Client: The target is a bacterial DUF86 domain-containing protein: MPVKDPKIYLNHILESILAIREYVSKLTEEEFFEDTEKQDAVIRRFEVIGEAIKNVSSDVRSGDLDIPWKKMAGFRDVLIHQYFNVNLAQVWDTIQKDLDGLEFAVKKLLNLL

The starting design is an 85-residue minibinder: MEEEESSSFFGNFSFSIRVFQLAVRIAVESKNVDKFFEALDLFAGLDNGVLTDEEAEERIEQKSEENQELFREYLEEYRELKAQQ

The two are predicted to dock like this:
Amino acid sequence: MPVKDPKIYLNHILESILAIREYVSKLTEEEFFEDTEKQDAVIRRFEVIGEAIKNVSSDVRSGDLDIPWKKMAGFRDVLIHQYFNVNLAQVWDTIQKDLDGLEFAVKKLLNLL
Amino acid sequence: MEEEESSSFFGNFSFSIRVFQLAVRIAVESKNVDKFFEALDLFAGLDNGVLTDEEAEERIEQKSEENQELFREYLEEYRELKAQQ
């Protein structure tokens, strides 16, 4: 049994990116702002992505394991309660600006493992 | 402490995604997945305030000469990302 297996979490990230793209593939930004079901689905997938990144980042193999990974900004927030205060334009911008780079990075890391 | 204003959640999330991407680049360029974890430790320590800049530099100085140059280059990129946040 591996102490850590980052491939599981990396694949969760890829699956979530695919789902987010499918959820918004036929929507304009304005339509996304009006569709609470799609908003909720997208936010849940970002929560999965955030949790997966956190689990990959929580590798305990280095001598710096005393660093509290749980306090890294963006990974330790209580996501459901924070969702109601999130600017939906920021969510949309993240979909448009960050998902391609994240997907590329995850695929490269998977090839290296 | 707990973040009471959530307006920064996706800003922090986007930053975290970009820091993750940066650590992946280090691993790919070094062809060594352990460098991904070393980079995340360094960046998370700086982001959380657990490491000062001097302490981060000391950790880089303990690496091989090749890795010292690599990590200093990417530490500069991390600082640029942080400044844009």
């Amino acid at each position: 049994m591996p102490v850590k297996d980052p491939k599981i979490y990396l694949n969760h990230i890829l699956e979530s990116i695919l789902a987010i793209r499918e959820y918004v593939s036929k929507l304009t930004e304005e339509e996304f702002f009006e569709d609470t079901e799609k908003q909720d689905a997208v936010i849940r997938r970002f929560e999965v992505i955030g949790e997966a990144i956190k689990n990959v980042s929580s590798d305990v193999r280095s001598g710096d394991l005393d660093i509290p990974w749980k306090k890294m900004a963006g990974f330790r927030d209580v996501l459901i309660h924070q969702y109601f205060n999130v600017n939906l334009a920021q969510v949309w911008d993240t979909i448009q600006k960050d998902l391609d780079g994240l997907e590329f990075a995850v695929k490269k890391l998977l090839n290296l493992l | 402490m707990e973040e009471e204003e959530s307006s920064s959640f996706f800003g922090n999330f986007s930053f975290s995604i970009r820091v993750f991407q940066l650590a992946v680049r280090i691993a790919v360029e070094s062809k060594n997945v352990d460098k991904f974890f070393e980079a995340l430790d360094l960046f998370a320590g700086l982001d959380n305030g657990v490491l000062t800049d001097e302490e981060a530099e000391e950790r880089i100085e303990q690496k091989s000469e090749e890795n010292q140059e690599l990590f200093r280059e990417y530490l500069e990129e991390y600082r640029e990302l942080k400044a844009q946040q």

How does it sit?

Consultant: All structures and binding changes here are computed predictions, not measurements. The binder's first helix lays Phe10, Phe13, Ile17 and Phe20 along a hydrophobic target surface that includes Phe46, Ile49, Ile53 and Leu102. Binder Ser14 and Arg18 make polar contacts with target Asp98. From the second helix, Phe36 and Phe37 rest on target Val56, and Leu40 on target Ser57 and Trp69.

Client: What happens in the first trial, with E4F and F37Y?

Consultant: The variant is predicted to bind more tightly and becomes the working design. Binder Tyr37 trades target Val56 for Asp59 and Ser62, polar neighbours that may suit its hydroxyl. Binder position 4 has no lasting contact either way, but the pose moves and neither replacement is tested alone.

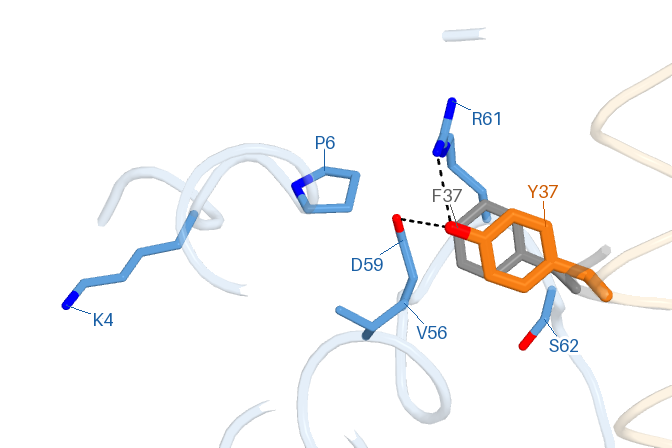
F37Y, with the old side chain gray, the new one orange, and target residues including Val56, Asp59 and Ser62 blue. In every panel, a dashed line is a polar contact in that particular model; the discussion ignores those that don't recur across predictions.

Client: What about V33K with A44L?

Consultant: This pair is predicted to bind more weakly and is dropped. Binder Lys33 still touches target Leu113, but brings a positive charge near target Arg61, which may repel it. Binder Leu44 loses the alanine's contacts with target Pro68 and Trp69.

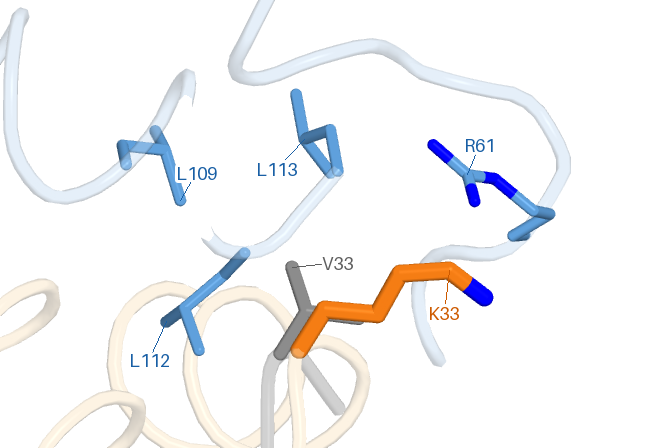
V33K beside target Arg61, Leu112 and Leu113.

Client: And F10W with F36H?

Consultant: Predicted binding is much weaker, so neither stays. Binder Trp10 keeps target Phe46 while exchanging Thr94 for Leu79, and binder His36 still meets target Val56 and Leu109. Tryptophan may be too bulky, or histidine too polar for those greasy partners.

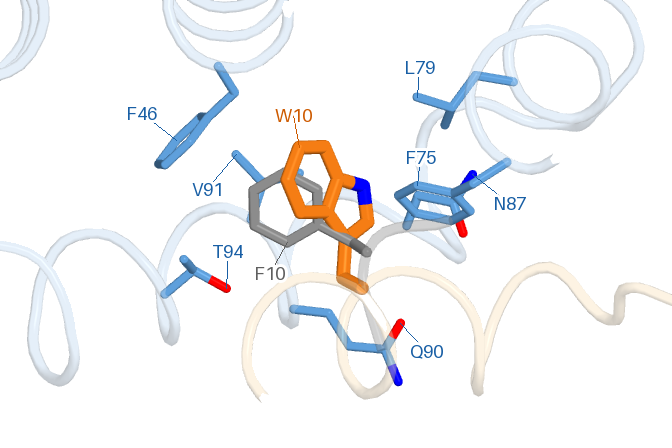
F10W among target Phe46, Leu79, Val91 and Thr94.

Client: How do A27F and F36I fare?

Consultant: They are predicted to make the design bind much more weakly, and are discarded. Binder Ala27 only grazes target Leu112, whereas Phe27 also reaches target Leu65, Ile67 and Leu109. Binder position 36 leaves target Val56 and Leu109 for Pro68. The added ring may push the helices out of place.

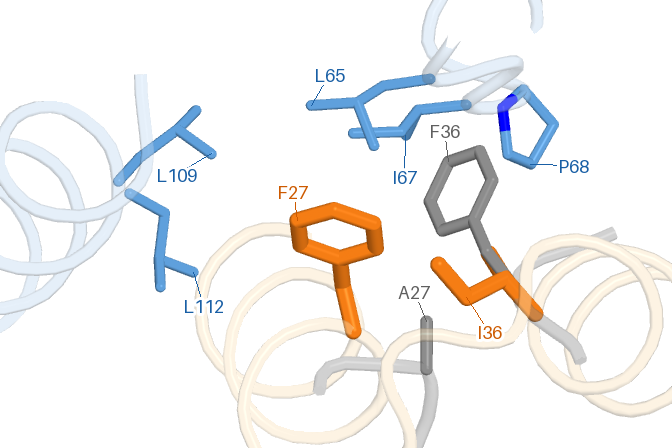
A27F and F36I near target Leu65, Pro68 and Leu109, with the old binder laid onto the new pose.

Client: What comes of I17T, F36I and L40M?

Consultant: Predicted binding is about the same, and the working design stands. Binder Thr17 moves from target Asp98 and Leu102 to Ile53, while Met40 exchanges target Trp69 for Phe75. Binder Ile36 keeps target Val56 and Leu109 here, suggesting that isoleucine is tolerable and that binder Phe27 is the likelier problem in the previous trial.

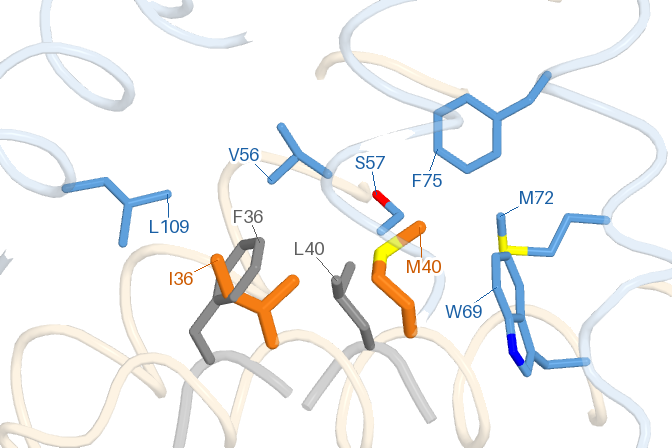
L40M and F36I with target Val56, Ser57, Phe75 and Leu109.

Client: And K31N with F36R?

Consultant: That variant is predicted to bind far more weakly and is set aside. It cannot be placed reliably, so its contacts are unknown. Binder Lys31 only brushes target Leu112 beforehand, so I suspect the charge at position 36, where phenylalanine faces hydrophobic target residues.

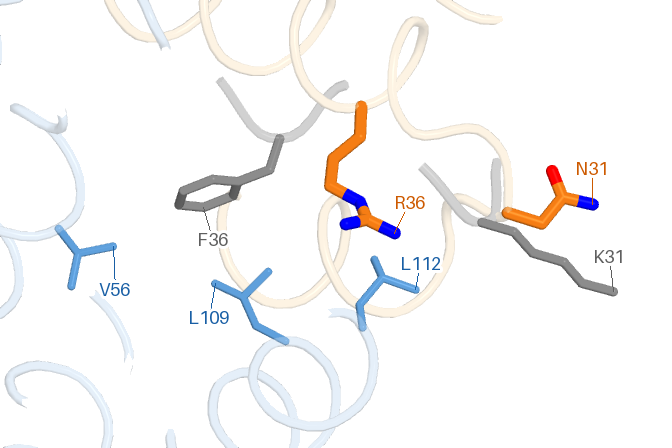
F36R and K31N near target Val56, Leu109 and Leu112, with the variant laid onto the earlier design's pose.

Client: What do F10M, S14R and L51M do?

Consultant: Together they give a new working design, predicted to bind more tightly. Binder Met10 keeps the ring's target partners, Phe46, Gln90, Val91 and Thr94. Where binder Ser14 hydrogen-bonds to target Asp98, Arg14 forms salt bridges with target Asp93 and Asp98 and a hydrogen bond to Thr94. Binder Met51 gains a contact with target Leu65. Arginine plausibly suits this acidic patch, though the credit cannot be divided.

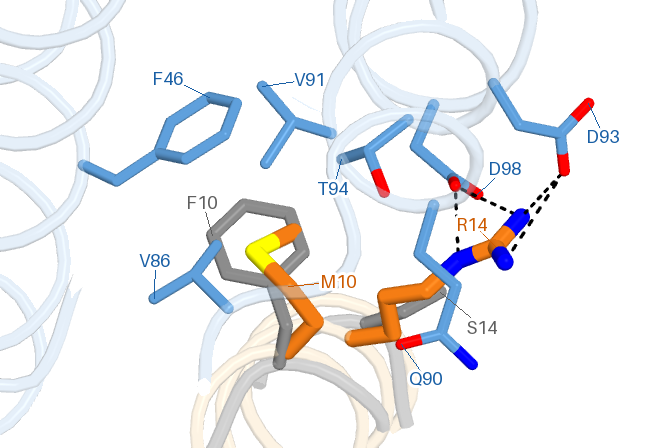
F10M and S14R with target Phe46, Asp93, Thr94 and Asp98.

Client: How about V33L, L40D and R59I?

Consultant: The design is expected to bind more weakly with these, so none is kept. Binder Leu33 stays on target Leu113. Binder Asp40 hydrogen-bonds to target Ser57 and the Ser58 backbone but gives up Trp69, and Ile59 loses the arginine's contact with target Leu65. The new bonds may not repay the lost packing.

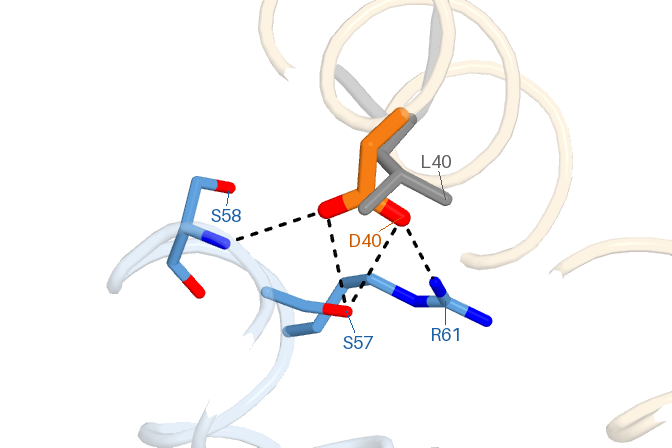
L40D near target Ser57, Ser58 and Arg61, with the old binder laid onto the new pose.

Client: And L40M with Q62K?

Consultant: This variant is predicted to bind more tightly, and both replacements enter the working design. Binder Met40 keeps target Ser57 and swaps Trp69 for Phe75. Binder Lys62 forms a salt bridge with target Asp66, where glutamine has no regular partner. Flexible packing and charge pairing could each contribute.

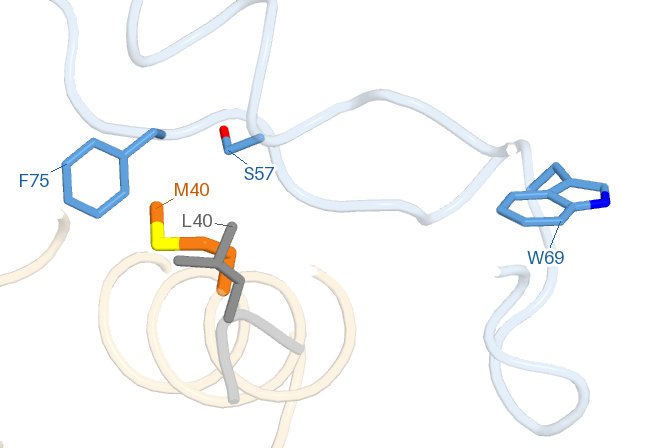
L40M beside target Ser57, Trp69 and Phe75.

Client: What follows from F13I and S16M?

Consultant: Modelled binding is essentially unchanged, so neither is adopted. Binder Ile13 retains target Phe46 and Val78 but loses Ile49 and Thr94. Binder Met16 reaches beyond target Phe75 to Gly50, Ile53 and Lys54. Binder Asn12 loses its hydrogen bond to target Arg76, and Phe15 its packing there. Gains and losses may cancel.

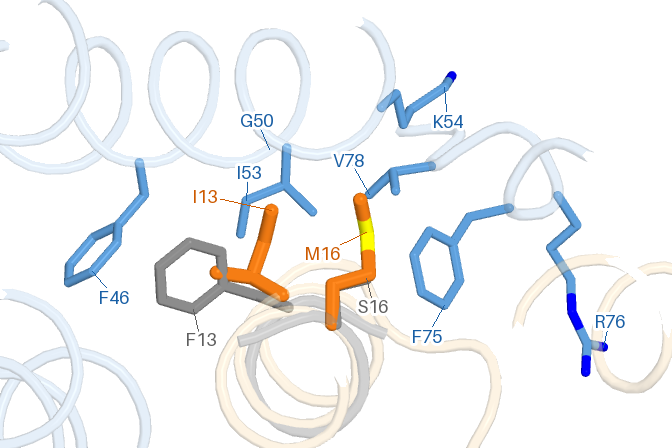
S16M and F13I among target Phe46, Ile53, Lys54 and Phe75.

Client: What about F15Q and Q85T?

Consultant: The prediction is much weaker binding, and the working design stays. Binder Phe15 lies against target Arg76 and binder Gln85 hydrogen-bonds to it, while neither replacement holds a contact. Releasing that arginine may matter, but the previous trial tolerates losing some contacts there, so the explanation is incomplete.

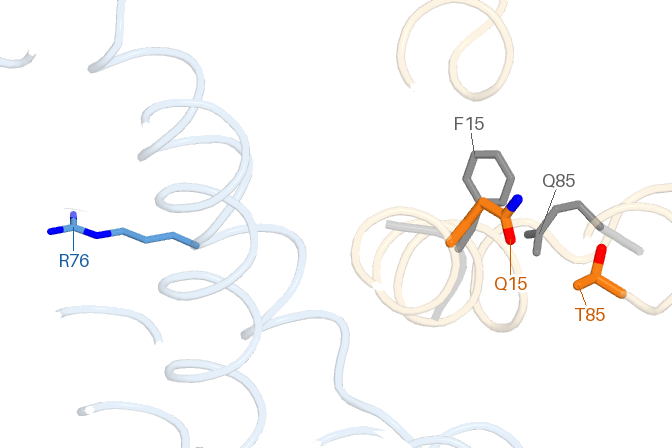
F15Q and Q85T with target Arg76.

Client: And N12Q together with F13I and S16M?

Consultant: It is predicted to bind about as tightly as the working design, which remains. Binder Gln12 preserves the hydrogen bond to target Arg76, as a similar amide might. Binder Ile13 keeps only target Phe46, while Met16 again spreads over target Gly50, Ile53 and Lys54.

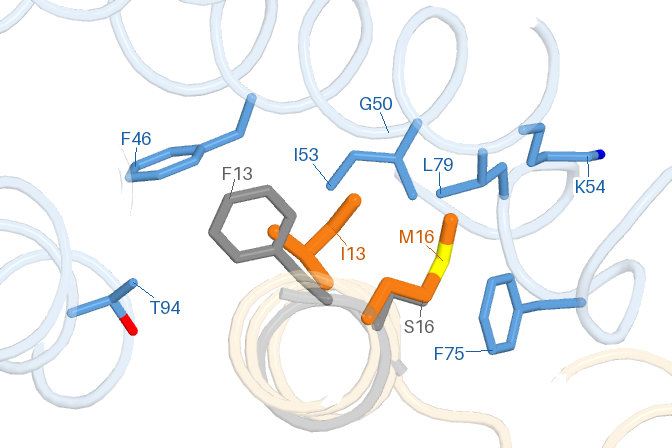
S16M and F13I near target Phe46, Gly50, Ile53 and Phe75.

Client: How does the trial with F13Y and F20L go?

Consultant: That design is predicted to bind more weakly and is dropped. Binder Tyr13 hydrogen-bonds to the backbone of target Phe46 but loses its other packing partners. Binder Phe20 spans target Leu10, Ile53, Leu102, Ala105, Val106 and Leu109, whereas Leu20 reaches only Ile53. Leucine probably underfills this pocket, although the tyrosine may also cost something.

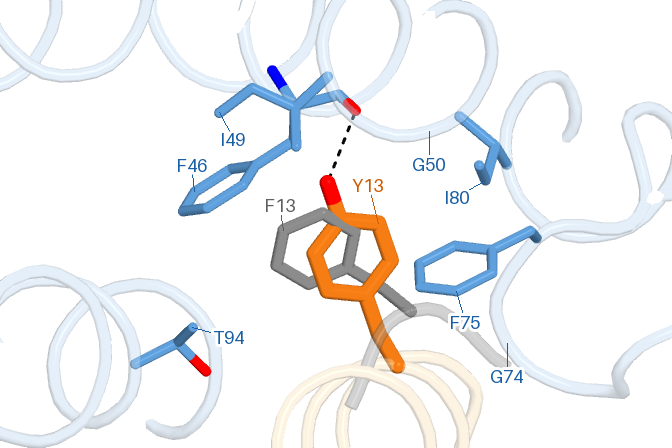
F13Y beside target Phe46, Ile49 and Thr94.

Client: And F15Y with N48V?

Consultant: Predicted binding stays level, so neither carries forward. In a shifted pose, binder Tyr15 moves from target Arg76 to Ala73. Binder Val48 settles against target Pro68, Lys71 and Met72, where asparagine only skims Ala73 and Gly74. That may offset binder Phe9 losing target Leu79 and Ile80.

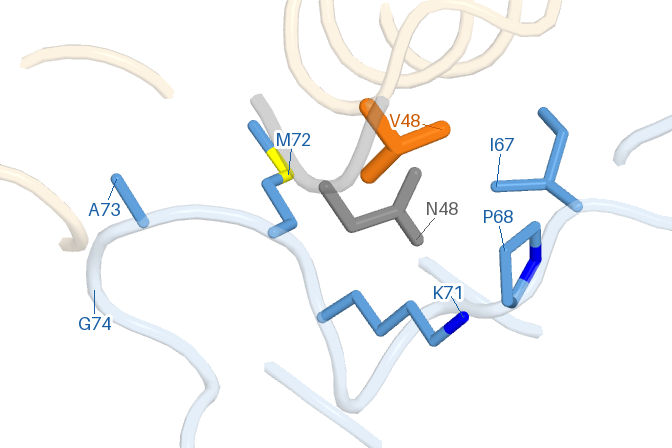
N48V with target Pro68, Lys71 and Met72.

Client: What do F13I, V28A and D41K bring?

Consultant: No real change in predicted binding, and none in the working design. Binder Ile13 again loses target Ile49 and Thr94, and Ala28 keeps target Lys108. Binder Lys41 hydrogen-bonds to target Ser62 and leans on Trp69, where aspartate hardly engages the target. Position 13 seems to tolerate isoleucine, at least alongside other replacements.

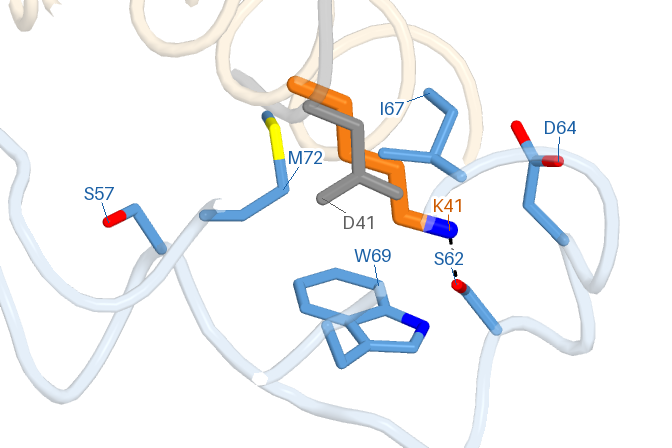
D41K near target Ser57, Ser62 and Trp69.

Client: How about R14F and Y37F?

Consultant: With these, the design is predicted to bind much more weakly, so both are rejected. Binder Phe14 cannot make the arginine's salt bridge to target Asp93 or its hydrogen bonds to Gln90 and Thr94. Binder Phe37 loses the hydrogen bond to target Asp59 and turns to Pro6, Val60 and Leu113. Both remove polar links, which probably explains the decline.

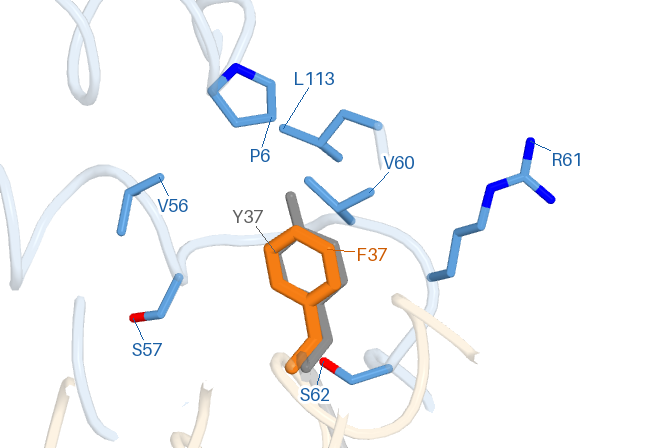
Y37F among target Pro6, Val60, Arg61 and Leu113.

Client: And N12D, A27L and F36M?

Consultant: Far weaker binding is predicted, and the working design is retained. Binder Asp12 loses the hydrogen bond to target Arg76 despite its complementary charge. Binder Leu27 presses more fully on target Leu112, and Met36 keeps target Leu109. Bulk at binder position 27 is again a suspect, but the contacts do not settle the cause.

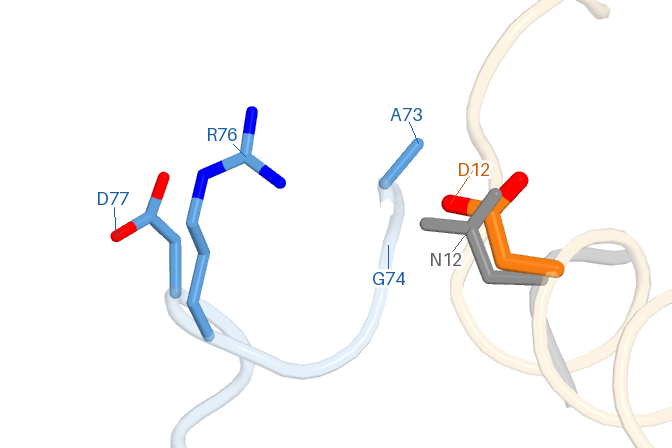
N12D near target Ala73, Arg76 and Asp77.

Client: What happens with F15T and Y37L?

Consultant: The variant is predicted to bind much more weakly and is not kept. Binder Thr15 loses the ring's contact with target Arg76. Binder Leu37 rests on target Ser57 and Val60, without tyrosine's hydrogen bond to Asp59 or its contact with Arg61. Either aromatic loss could be responsible.

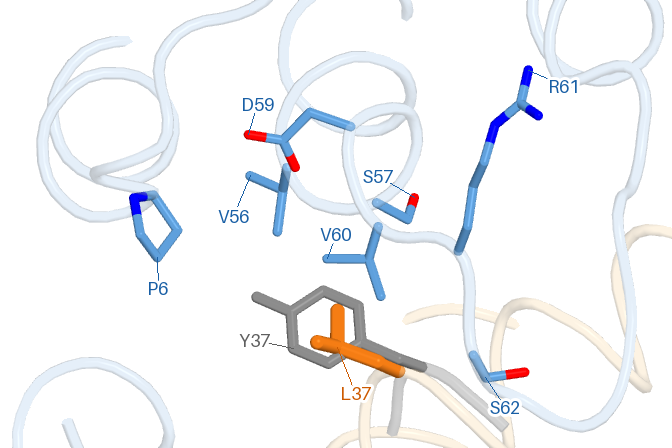
Y37L with target Ser57, Asp59, Val60 and Arg61.

Client: Which design is best overall?

Consultant: The one carrying E4F, F10M, S14R, F37Y, L40M, L51M and Q62K. It has a confidently modelled interface and is predicted to bind much more tightly than the start. Its sequence is: MEEFESSSFMGNFRFSIRVFQLAVRIAVESKNVDKFYEAMDLFAGLDNGVMTDEEAEERIEKKSEENQELFREYLEEYRELKAQQ

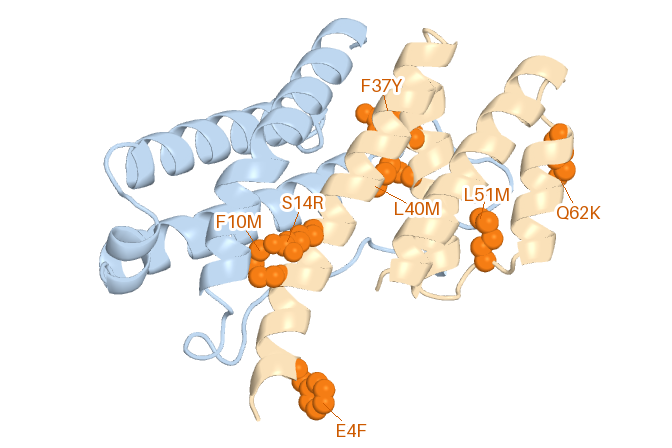
The whole final complex, with the target pale blue, the binder pale orange and side chains that differ from the start as orange spheres.

Client: So what does this target want from a binder?

Consultant: The predictions favor a hydrophobic face on the first helix, with binder Phe9, Met10 and Phe13 around target Phe46, and binder Ile17 and a large Phe20 against target Ile53 and Leu102. On the second helix, they favor nonpolar Phe36 on target Leu109 and flexible Met40 reaching target Phe75.

Around that core, they favor partners for the target's aspartates: binder Arg14 for Asp93, Arg18 for Asp98, Arg59 for Asp64, Lys62 for Asp66 and the Tyr37 hydroxyl for Asp59. Near target Arg76, an amide at binder position 12 and an aromatic ring at 15 appear suitable.

Since the replacements come in groups, the cautions are inferences. On the binder, the predictions favor avoiding bulk at 27, polar or charged residues at 36, lysine at 33, aspartate at 40, a smaller side chain at 20, and the loss of hydrogen bonding at 14 and 37.